User: The target is a bacterial blue (type 1) copper domain-containing protein.

Target sequence: MPHTLTDDPTKAAKPSDAALPSGAQAWDSGQLNGGQSFSHTFDTPGDYTYFCIPHESLGMVGHITVTP

Starting antibody Fv, numbered sequentially along each chain: VH: EVQLVESGGGLIQPGGSLRLSCSASEFDENLALSTWVRQAPGKGLEWVSIITRYGNTSYADSVKGRFSISRDDSRNTLYLQMNSLRAEDTAVYYCARLSYSFGINGENSFRVIWGQGTMVTVSS VL: QSALTQPPSASGSPGQSVTISCTGTRSDFGDDYILSWYQQHPGKAPKLIISEVSIRQSGVPARFSGSKSGNRASLTVSGLQTEDEADYYCSSLDLDPYTYVFGTGTKVTVL

Folding the sequences together gives this model.
Amino acid sequence: MPHTLTDDPTKAAKPSDAALPSGAQAWDSGQLNGGQSFSHTFDTPGDYTYFCIPHESLGMVGHITVTP
Amino acid sequence: EVQLVESGGGLIQPGGSLRLSCSASEFDENLALSTWVRQAPGKGLEWVSIITRYGNTSYADSVKGRFSISRDDSRNTLYLQMNSLRAEDTAVYYCARLSYSFGINGENSFRVIWGQGTMVTVSS
Amino acid sequence: QSALTQPPSASGSPGQSVTISCTGTRSDFGDDYILSWYQQHPGKAPKLIISEVSIRQSGVPARFSGSKSGNRASLTVSGLQTEDEADYYCSSLDLDPYTYVFGTGTKVTVL
């Protein structure tokens, strides 16, 4: 089953499903299949909202808070 | 925990209309795909209609053009408008919410919440 | 569209295994779908027991397992117990377009 980890407001069907703190760049893992992983370094503190592109319609949305 | 309660079922003559409601016990900001599934007495489960988080709708062929699914997020309520009812529409109607979420430990999870059902009888 | 095909019944004695098949078309098992199994006791709403082919839901005993090969999914109940007597439905949620299909259902009887 395909998944993504995506924080790119231009790719979200609902605006609330993607959010970046000021100064942070959008990111997108691309398609991940079973057993694959994605890592991302968070240099900008703040609240991130990210989603799974194929499963956004089912509510696959996550939240991360990065502290200084 | 969200609980779903259906209402609006009853006895109606063929050609009549009913509107079913499905109320959620609390607002869920991660609202998922909402669906109606029916079960005729002694028969299996039959999908009726879906409405997505985007508002897109889809219908089983047996109800297209007669049934309309809608949602009022301010009231946490799902609706099924049933027009031109026929004897074969007689069933218990369930609402359900389907969600697919990121897991805490990296395991994704698919969840389904069902209501208790409301009976619709279409008979002369 | 068309219901997924299941055998109408299956039976076993306590402690035996029962396997229920669920056969779809290529379109039912496309690129992005969620295959699930539901258990329904008389007079009750269905209960999700297996999702994503093989993922057991919380509180579901390990004797329930799911698998799939091609257009055929299987639910196996090993170590059959009297409480497993119920109707079982497979389902496929296709996400392009959004369609939801249930199997024809299988009544499991514990002898």
């Amino acid at each position: 089953m395909p998944h993504t980890l995506t924080d790119d407001p231009t790719k979200a069907a609902k605006p609330s499903d993607a959010a970046l703190p000021s100064g942070a760049q959008a990111w997108d893992s691309g398609q991940l299949n079973g057993g694959q992983s994605f890592s991302h370094t968070f240099d900008t503190p703040g609240d991130y909202t990210y989603f799974c592109i194929p499963h956004e319609s089912l509510g696959m949305v996550g939240h991360i808070t990065v502290t200084p | 925990e969200v609980q779903l309660v259906e209402s609006g079922g009853g006895l109606i003559q063929p050609g009549g209309s009913l509107r079913l409601s499905c109320s959620a016990s609390e607002f869920d900001e991660n609202l998922a795909l909402s669906t109606w599934v029916r079960q005729a007495p002694g028969k299996g489960l039959e999908w009726v209609s879906i409405i997505t988080r985007y508002g897109n709708t889809s219908y089983a062929d047996s109800v297209k053009g007669r049934f309309s699914i809608s949602r009022d997020d301010s009231r946490n309520t799902l609706y099924l408008q049933m027009n031109s009812l026929r004897a074969e529409d007689t069933a218990v109607y369930y609402c359900a919410r389907l969600s697919y979420s990121f897991g805490i430990n990296g395991e994704n999870s698919f969840r389904v919440i069902w209501g208790q059902g409301t009976m619709v009888t279409v008979s002369s | 569209q068309s219901a997924l095909t299941q055998p109408p019944s299956a039976s076993g004695s306590p402690g035996q295994s029962v396997t229920i098949s669920c056969t779809g078309t290529r379109s039912d098992f496309g690129d992005d779908y969620i295959l699930s199994w539901y258990q329904q006791h008389p007079g009750k709403a269905p209960k999700l027991i297996i999702s994503e082919v093989s993922i057991r839901q919380s509180g579901v005993p390990a004797r329930f397992s799911g698998s799939k090969s091609g257009n055929r999914a299987s639910l196996t109940v090993s170590g059959l117990q009297t409480e497993d007597e119920a109707d079982y439905y497979c389902s496929s949620l296709d996400l392009d377009p959004y369609t939801y299909v249930f199997g024809t259902g299988t009544k499991v009887t514990v002898l």

Model: Every structure, and every gain, loss or tie in binding described here, is computed rather than measured.

User: Does binding get better or worse with heavy-chain A32V plus N108G?

Model: Worse, the predictions say. Heavy-chain Ala32 grazes the target's Ser57 and Leu58, while Asn108 hydrogen-bonds to target His3 and touches Met60. Glycine has no side chain to do that, but the variant has no reliable pose, and the two edits cannot be separated.

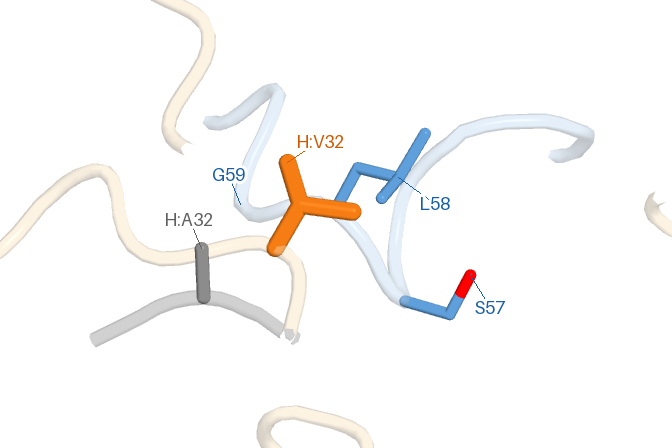
Heavy-chain A32V overlaid on the earlier pose near Ser57, Leu58 and Gly59, with the old side chain gray, the new one orange and target residues blue. Throughout, dashed lines are the polar contacts of just the one model drawn; the discussion ignores those that don't recur across predictions.

User: Does heavy-chain Y54V hurt binding?

Model: No, it is predicted to help. Valine gives up tyrosine's hydrogen bonds to the target's Glu56 and Ser57 but still rests against both, along with Ala13 and Lys14. Heavy-chain Thr52 and Arg53 gain contacts with Ser57, suggesting that a smaller side chain lets CDR-H2 settle closer. This becomes the best design so far.

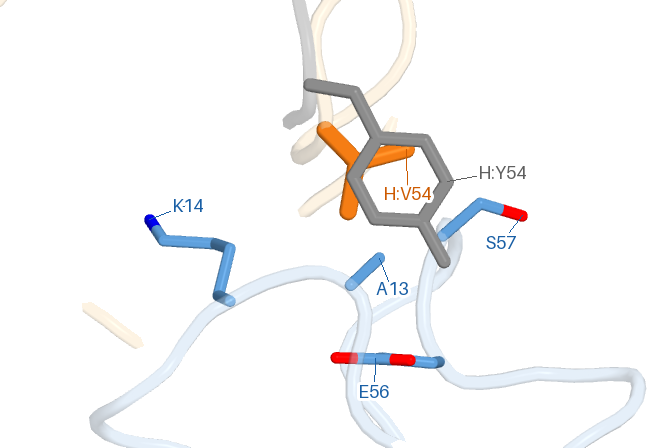
Heavy-chain Y54V with target Ala13, Lys14, Glu56 and Ser57.

User: Good or bad for binding: heavy-chain L98F with F102L?

Model: Bad, as modelled. In CDR-H3, Leu98 only brushes the target's Leu58, whereas Phe102 covers a largely hydrophobic patch including Leu5, Tyr50, Phe51, Met60 and Val61. No dependable pose emerges, and either edit could be responsible.

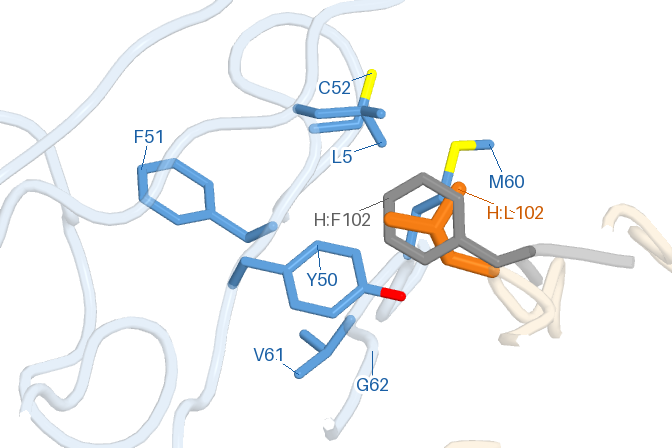
Heavy-chain F102L with target Leu5, Tyr50, Phe51, Met60 and Val61.

User: Is heavy-chain V54T better, worse or the same as the best design so far?

Model: About the same, by prediction. Threonine has valine's branched shape and meets the same target residues, Ala13, Lys14, Glu56 and Ser57. Its hydroxyl adds no hydrogen bond to them, so shape seems to matter more than polarity. Valine stays.

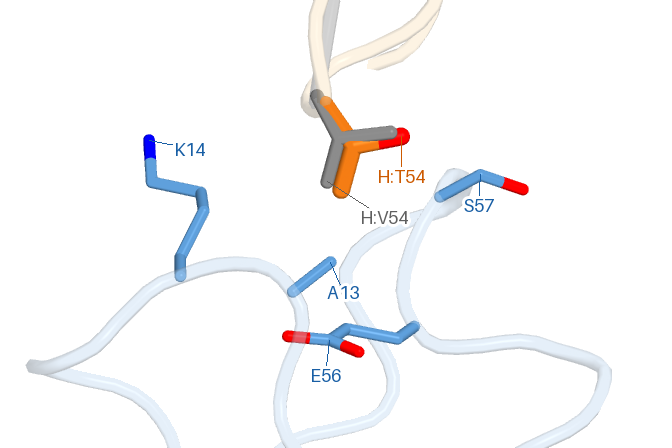
Heavy-chain V54T with target Ala13, Lys14, Glu56 and Ser57.

User: Would heavy-chain A32V alone make a stronger or weaker candidate?

Model: Much weaker, the predictions suggest. This CDR-H1 alanine now lies against the target's Leu58, and valine leaves the complex without a trustworthy pose. There may be no room for the extra methyl groups.

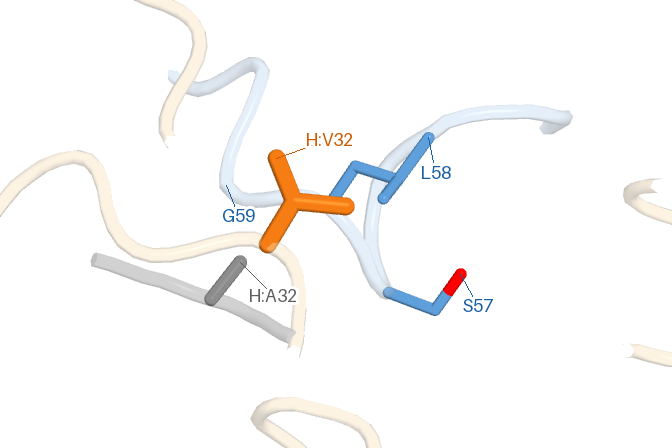
Heavy-chain A32V overlaid on the earlier pose near target Ser57, Leu58 and Gly59.

User: How does heavy-chain R53Y affect recognition of the target?

Model: Predicted recognition improves. Arginine forms a salt bridge with the target's Asp17 but also puts positive charge near Lys14. Tyrosine hydrogen-bonds to Asp17, keeps the backbone bond with Ser57, adds one from its backbone to Lys14, and reaches Val61. Broader packing without that repulsion probably outweighs the lost salt bridge. R53Y joins Y54V in the best design so far.

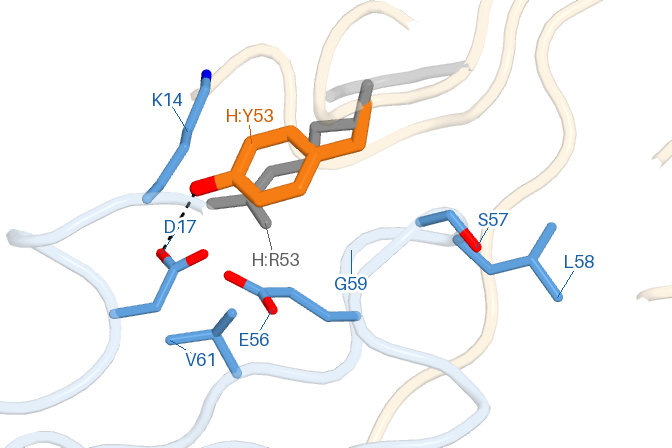
Heavy-chain R53Y with target Lys14, Asp17, Glu56, Ser57, Gly59 and Val61.

User: Does binding get better or worse with heavy-chain S101Y?

Model: Far worse, according to the predictions. Serine skims the target's Met60, and tyrosine finds no lasting contact. Next door, heavy-chain Tyr100 loses its packing against target His3 and His55 and its backbone bond to Leu58. The bulky ring probably distorts CDR-H3.

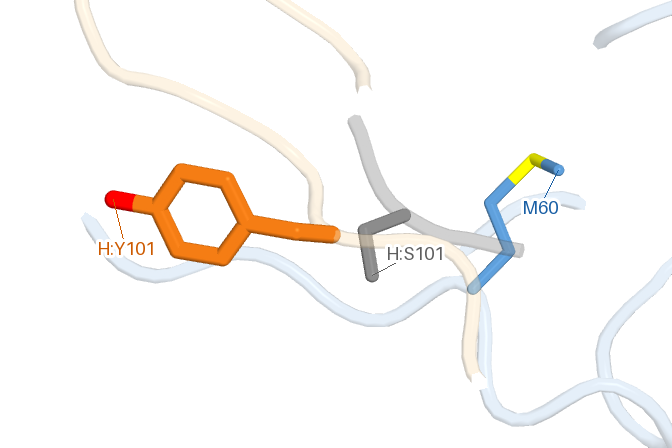
Heavy-chain S101Y with target Met60.

User: Does heavy-chain Y53H with light-chain D31E hurt binding?

Model: Yes, predicted binding drops sharply. Histidine keeps the hydrogen bonds to the target's Asp17 and Ser57 but loses the Val61 contact and the backbone bond to Lys14. Light-chain Asp31 just reaches target Pro2, while glutamate holds no steady contact. The shorter ring may cover too little surface, though neither edit can be blamed alone.

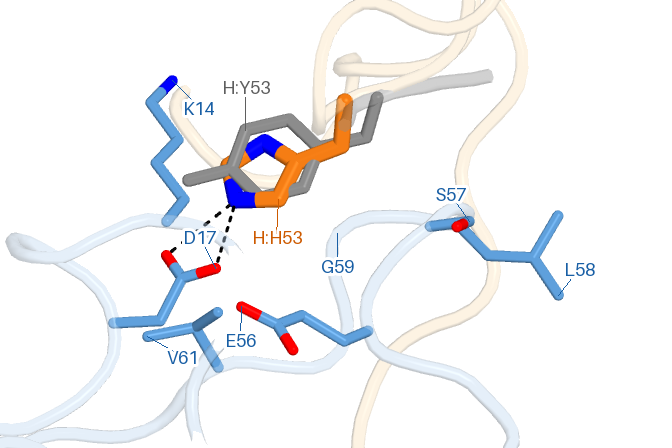
Heavy-chain Y53H with target Lys14, Asp17, Glu56, Ser57, Gly59 and Val61.

User: Good or bad for binding: heavy-chain V54A?

Model: Very bad, as computed. Valine sits against the target's Ala13, Glu56 and Ser57, while alanine only skims Ala13 and Lys14. Taken with tyrosine and threonine, this suggests that the site suits a compact, branched side chain and that alanine underfills it.

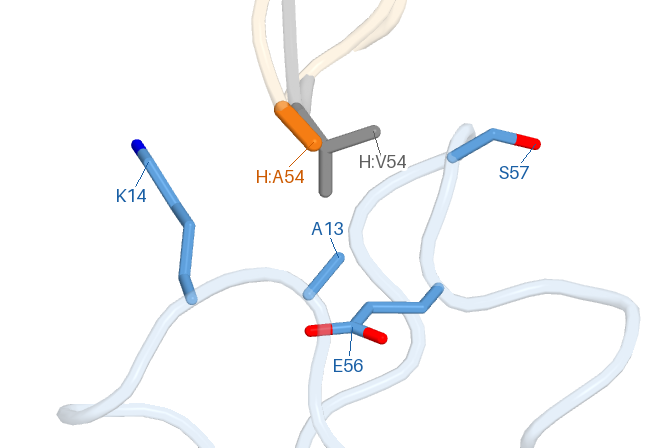
Heavy-chain V54A with target Ala13, Lys14, Glu56 and Ser57.

User: Is light-chain E52V better, worse or the same as the best design so far?

Model: Much worse, by prediction. This CDR-L2 glutamate grazes the target's Met1, and valine makes no persistent contact. Heavy-chain Tyr100 comes away from target His3 and His55, while Phe102 picks up Met1 and His3. Glutamate may support CDR-H3 indirectly, since its own contact hardly explains the drop.

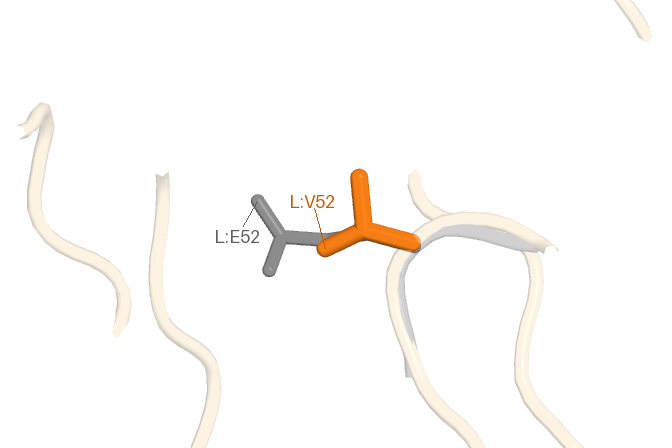
Light-chain E52V, with the old binder overlaid on the new pose and no target residue near enough to draw.

User: Would light-chain L93F make a stronger or weaker candidate?

Model: Far weaker, it seems from the modelling. Leu93 in CDR-L3 rests on the target's Leu58, and phenylalanine yields no reliable pose. Leu58 is already surrounded by binder side chains, so a rigid ring may crowd it.

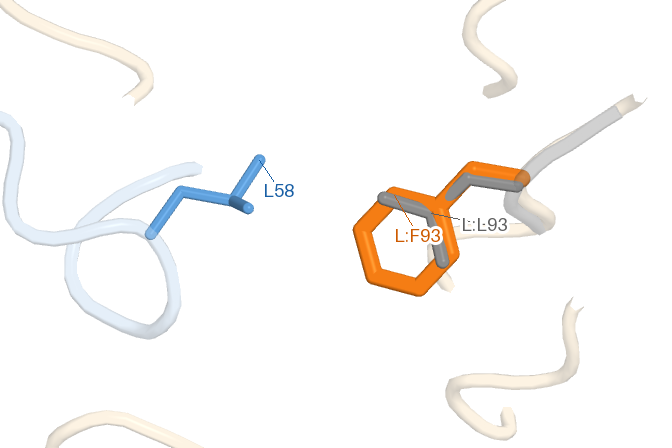
Light-chain L93F overlaid on the earlier pose near target Leu58.

User: What does heavy-chain F102L alone do to recognition?

Model: Predicted recognition suffers greatly. Leucine keeps most of the hydrophobic patch and adds a backbone bond with the target's Val61, but loses Gly62. Heavy-chain Tyr100 also loses its packing on target His3 and His55 and its backbone bond to Leu58. The flat ring may seat CDR-H3 in a way leucine cannot.

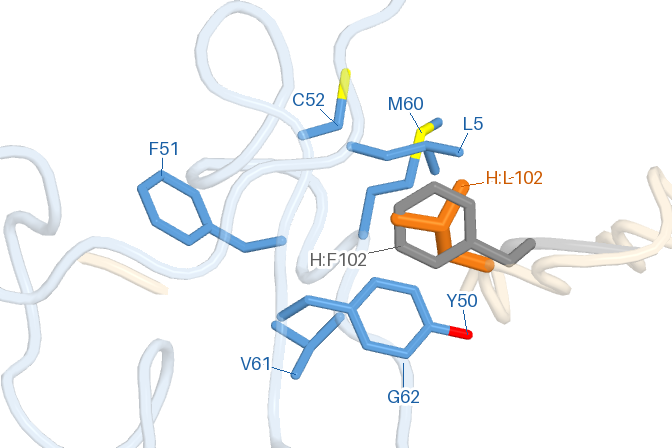
Heavy-chain F102L with target Leu5, Tyr50, Phe51, Met60, Val61 and Gly62.

User: Does binding get better or worse with light-chain D32N plus Y98S?

Model: Better, the predictions say. Light-chain Asp32 touches the target's Pro2 and hydrogen-bonds to His55, while asparagine only brushes Met1 and Pro2. Light-chain Tyr98 hydrogen-bonds to target Ser57, while serine makes no stable contact. Heavy-chain Phe110 gains packing on target Leu58, but other contacts disappear, so the contacts do not readily explain the gain. Neither edit can take sole credit, and both enter the best design so far.

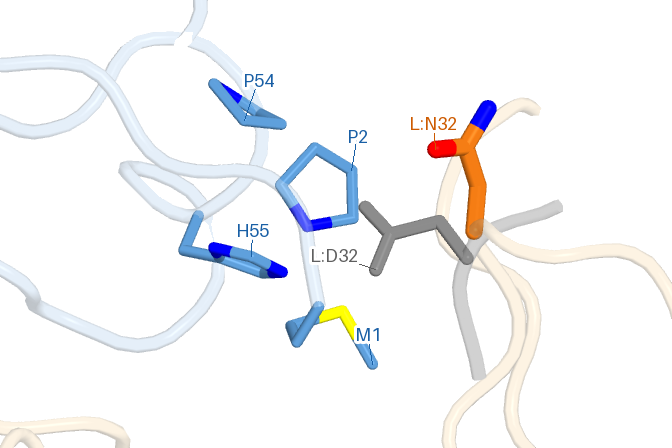
Light-chain D32N with target Met1, Pro2, Pro54 and His55.

User: Does heavy-chain N108L hurt binding?

Model: Yes, it is predicted to hurt badly. Leucine touches the target's His3 and Met60 but cannot make asparagine's hydrogen bond to His3. Heavy-chain Tyr100 also slips off target Met1 and His3. The amide probably helps hold CDR-H3 against the target's N-terminal segment.

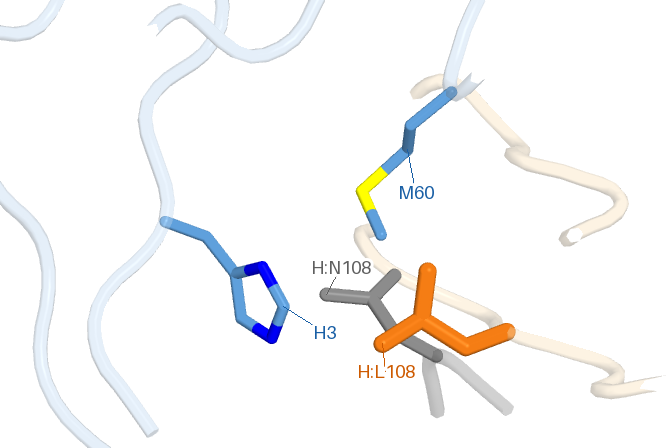
Heavy-chain N108L with target His3 and Met60.

User: Good or bad for binding: heavy-chain L98D with S99G?

Model: Very bad, as modelled. Both positions only skim the target's Leu58, before and after. However, heavy-chain Tyr100 loses target Met1 and its backbone bond to Leu58, and new hydrogen bonds from CDR-H1 do not compensate. A charge near hydrophobic Leu58 or a flexible glycine could unsettle CDR-H3, but their effects cannot be separated.

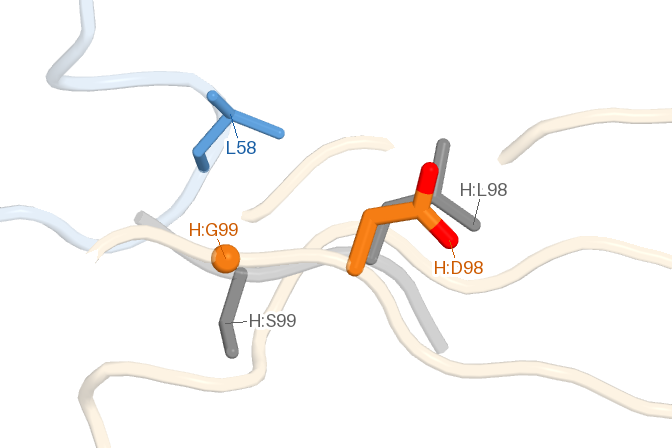
Heavy-chain L98D and S99G with target Leu58.

User: Is light-chain L95Y better, worse or the same as the best design so far?

Model: Far worse, by prediction. Tyrosine keeps leucine's contact with the target's Leu58 and adds packing and a hydrogen bond with His55. Yet heavy-chain Phe110 loses target Leu58, and heavy-chain Leu31 loses Gly59. The larger ring may nudge the target away from the heavy chain.

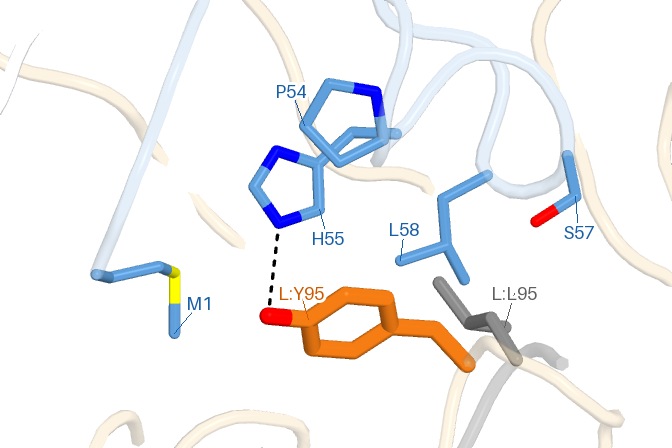
Light-chain L95Y with target Met1, Pro54, His55, Ser57 and Leu58.

User: Would heavy-chain F102I make a stronger or weaker candidate?

Model: Much weaker, the predictions suggest. Isoleucine keeps the target's Leu5 and Met60 and picks up His3, but loses Tyr50, Phe51, Cys52, Val61 and Gly62. It apparently cannot span the strands as the ring does.

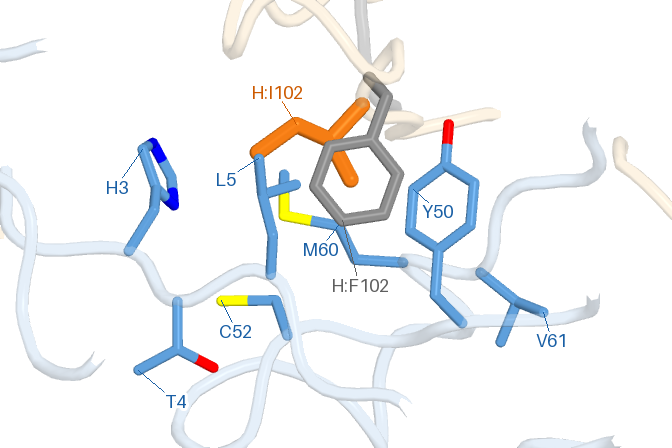
Heavy-chain F102I with target His3, Leu5, Tyr50, Cys52, Met60 and Val61.

User: How does heavy-chain F102L affect recognition with the light-chain edits in place?

Model: Predicted recognition again suffers greatly. Leucine once more gains a backbone bond with the target's Val61 and loses Gly62. Heavy-chain Leu31, Thr52 and Val54 also lose contacts with target Gly59, Ser57 and Ala13, respectively. Hydrophobicity alone seems insufficient at this position.

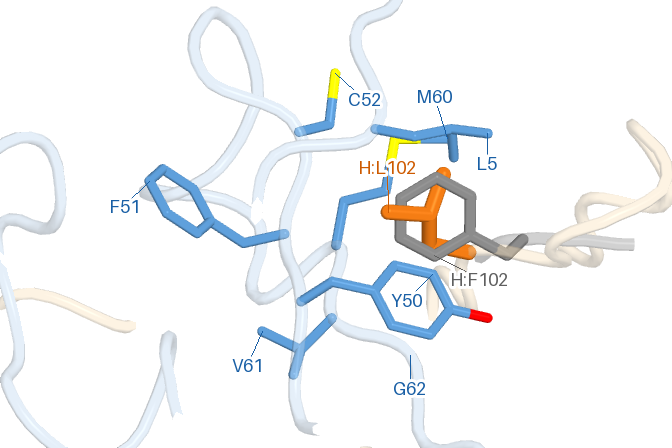
Heavy-chain F102L with target Leu5, Tyr50, Phe51, Cys52, Met60, Val61 and Gly62.

User: Which design is best overall?

Model: The one carrying heavy-chain R53Y and Y54V with light-chain D32N and Y98S. It is predicted to bind far better than the start, with a confidently modelled interface.

Final sequence: VH: EVQLVESGGGLIQPGGSLRLSCSASEFDENLALSTWVRQAPGKGLEWVSIITYVGNTSYADSVKGRFSISRDDSRNTLYLQMNSLRAEDTAVYYCARLSYSFGINGENSFRVIWGQGTMVTVSS VL: QSALTQPPSASGSPGQSVTISCTGTRSDFGDNYILSWYQQHPGKAPKLIISEVSIRQSGVPARFSGSKSGNRASLTVSGLQTEDEADYYCSSLDLDPSTYVFGTGTKVTVL

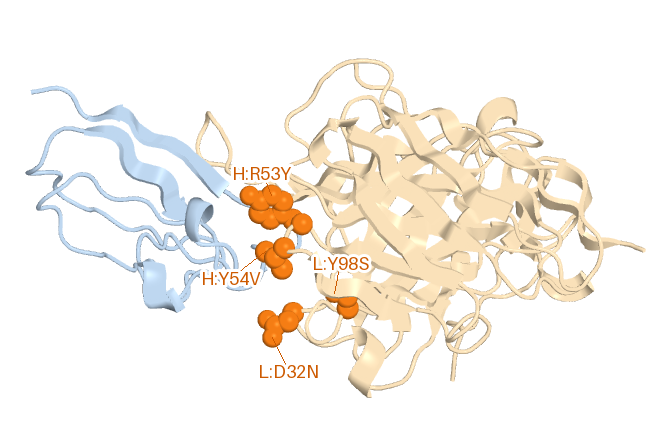
The whole final complex, with the target pale blue, the binder pale orange and side chains that differ from the start as orange spheres.

User: What does this target want from a binder?

Model: The predictions favor a heavy chain that covers the target from His55 to Gly62. In CDR-H3, they favor aromatic Phe102 across the patch around target Leu5, Tyr50, Met60 and Val61, and polar Asn108 hydrogen-bonding to target His3. Heavy-chain Tyr100 is never edited, but many weaker variants disturb its contacts with target His3, His55 or Leu58.

In CDR-H2, they favor tyrosine at 53, which reaches target Asp17 and Val61 without repelling Lys14, and a compact, branched valine or threonine at 54. In the light chain, they favor keeping Glu52 and the leucines at 93 and 95, and taking Asn32 and Ser98 as a pair.

They disfavor extra bulk around target Leu58, at heavy-chain 32 or light-chain 93 and 95, as well as tyrosine at heavy-chain 101. In the heavy chain, they also argue against shrinking 54 to alanine, replacing the ring at 102 with leucine or isoleucine, and changing 98 and 99 together to aspartate and glycine. An added hydrogen bond appears to be worth little if it displaces the surrounding packing.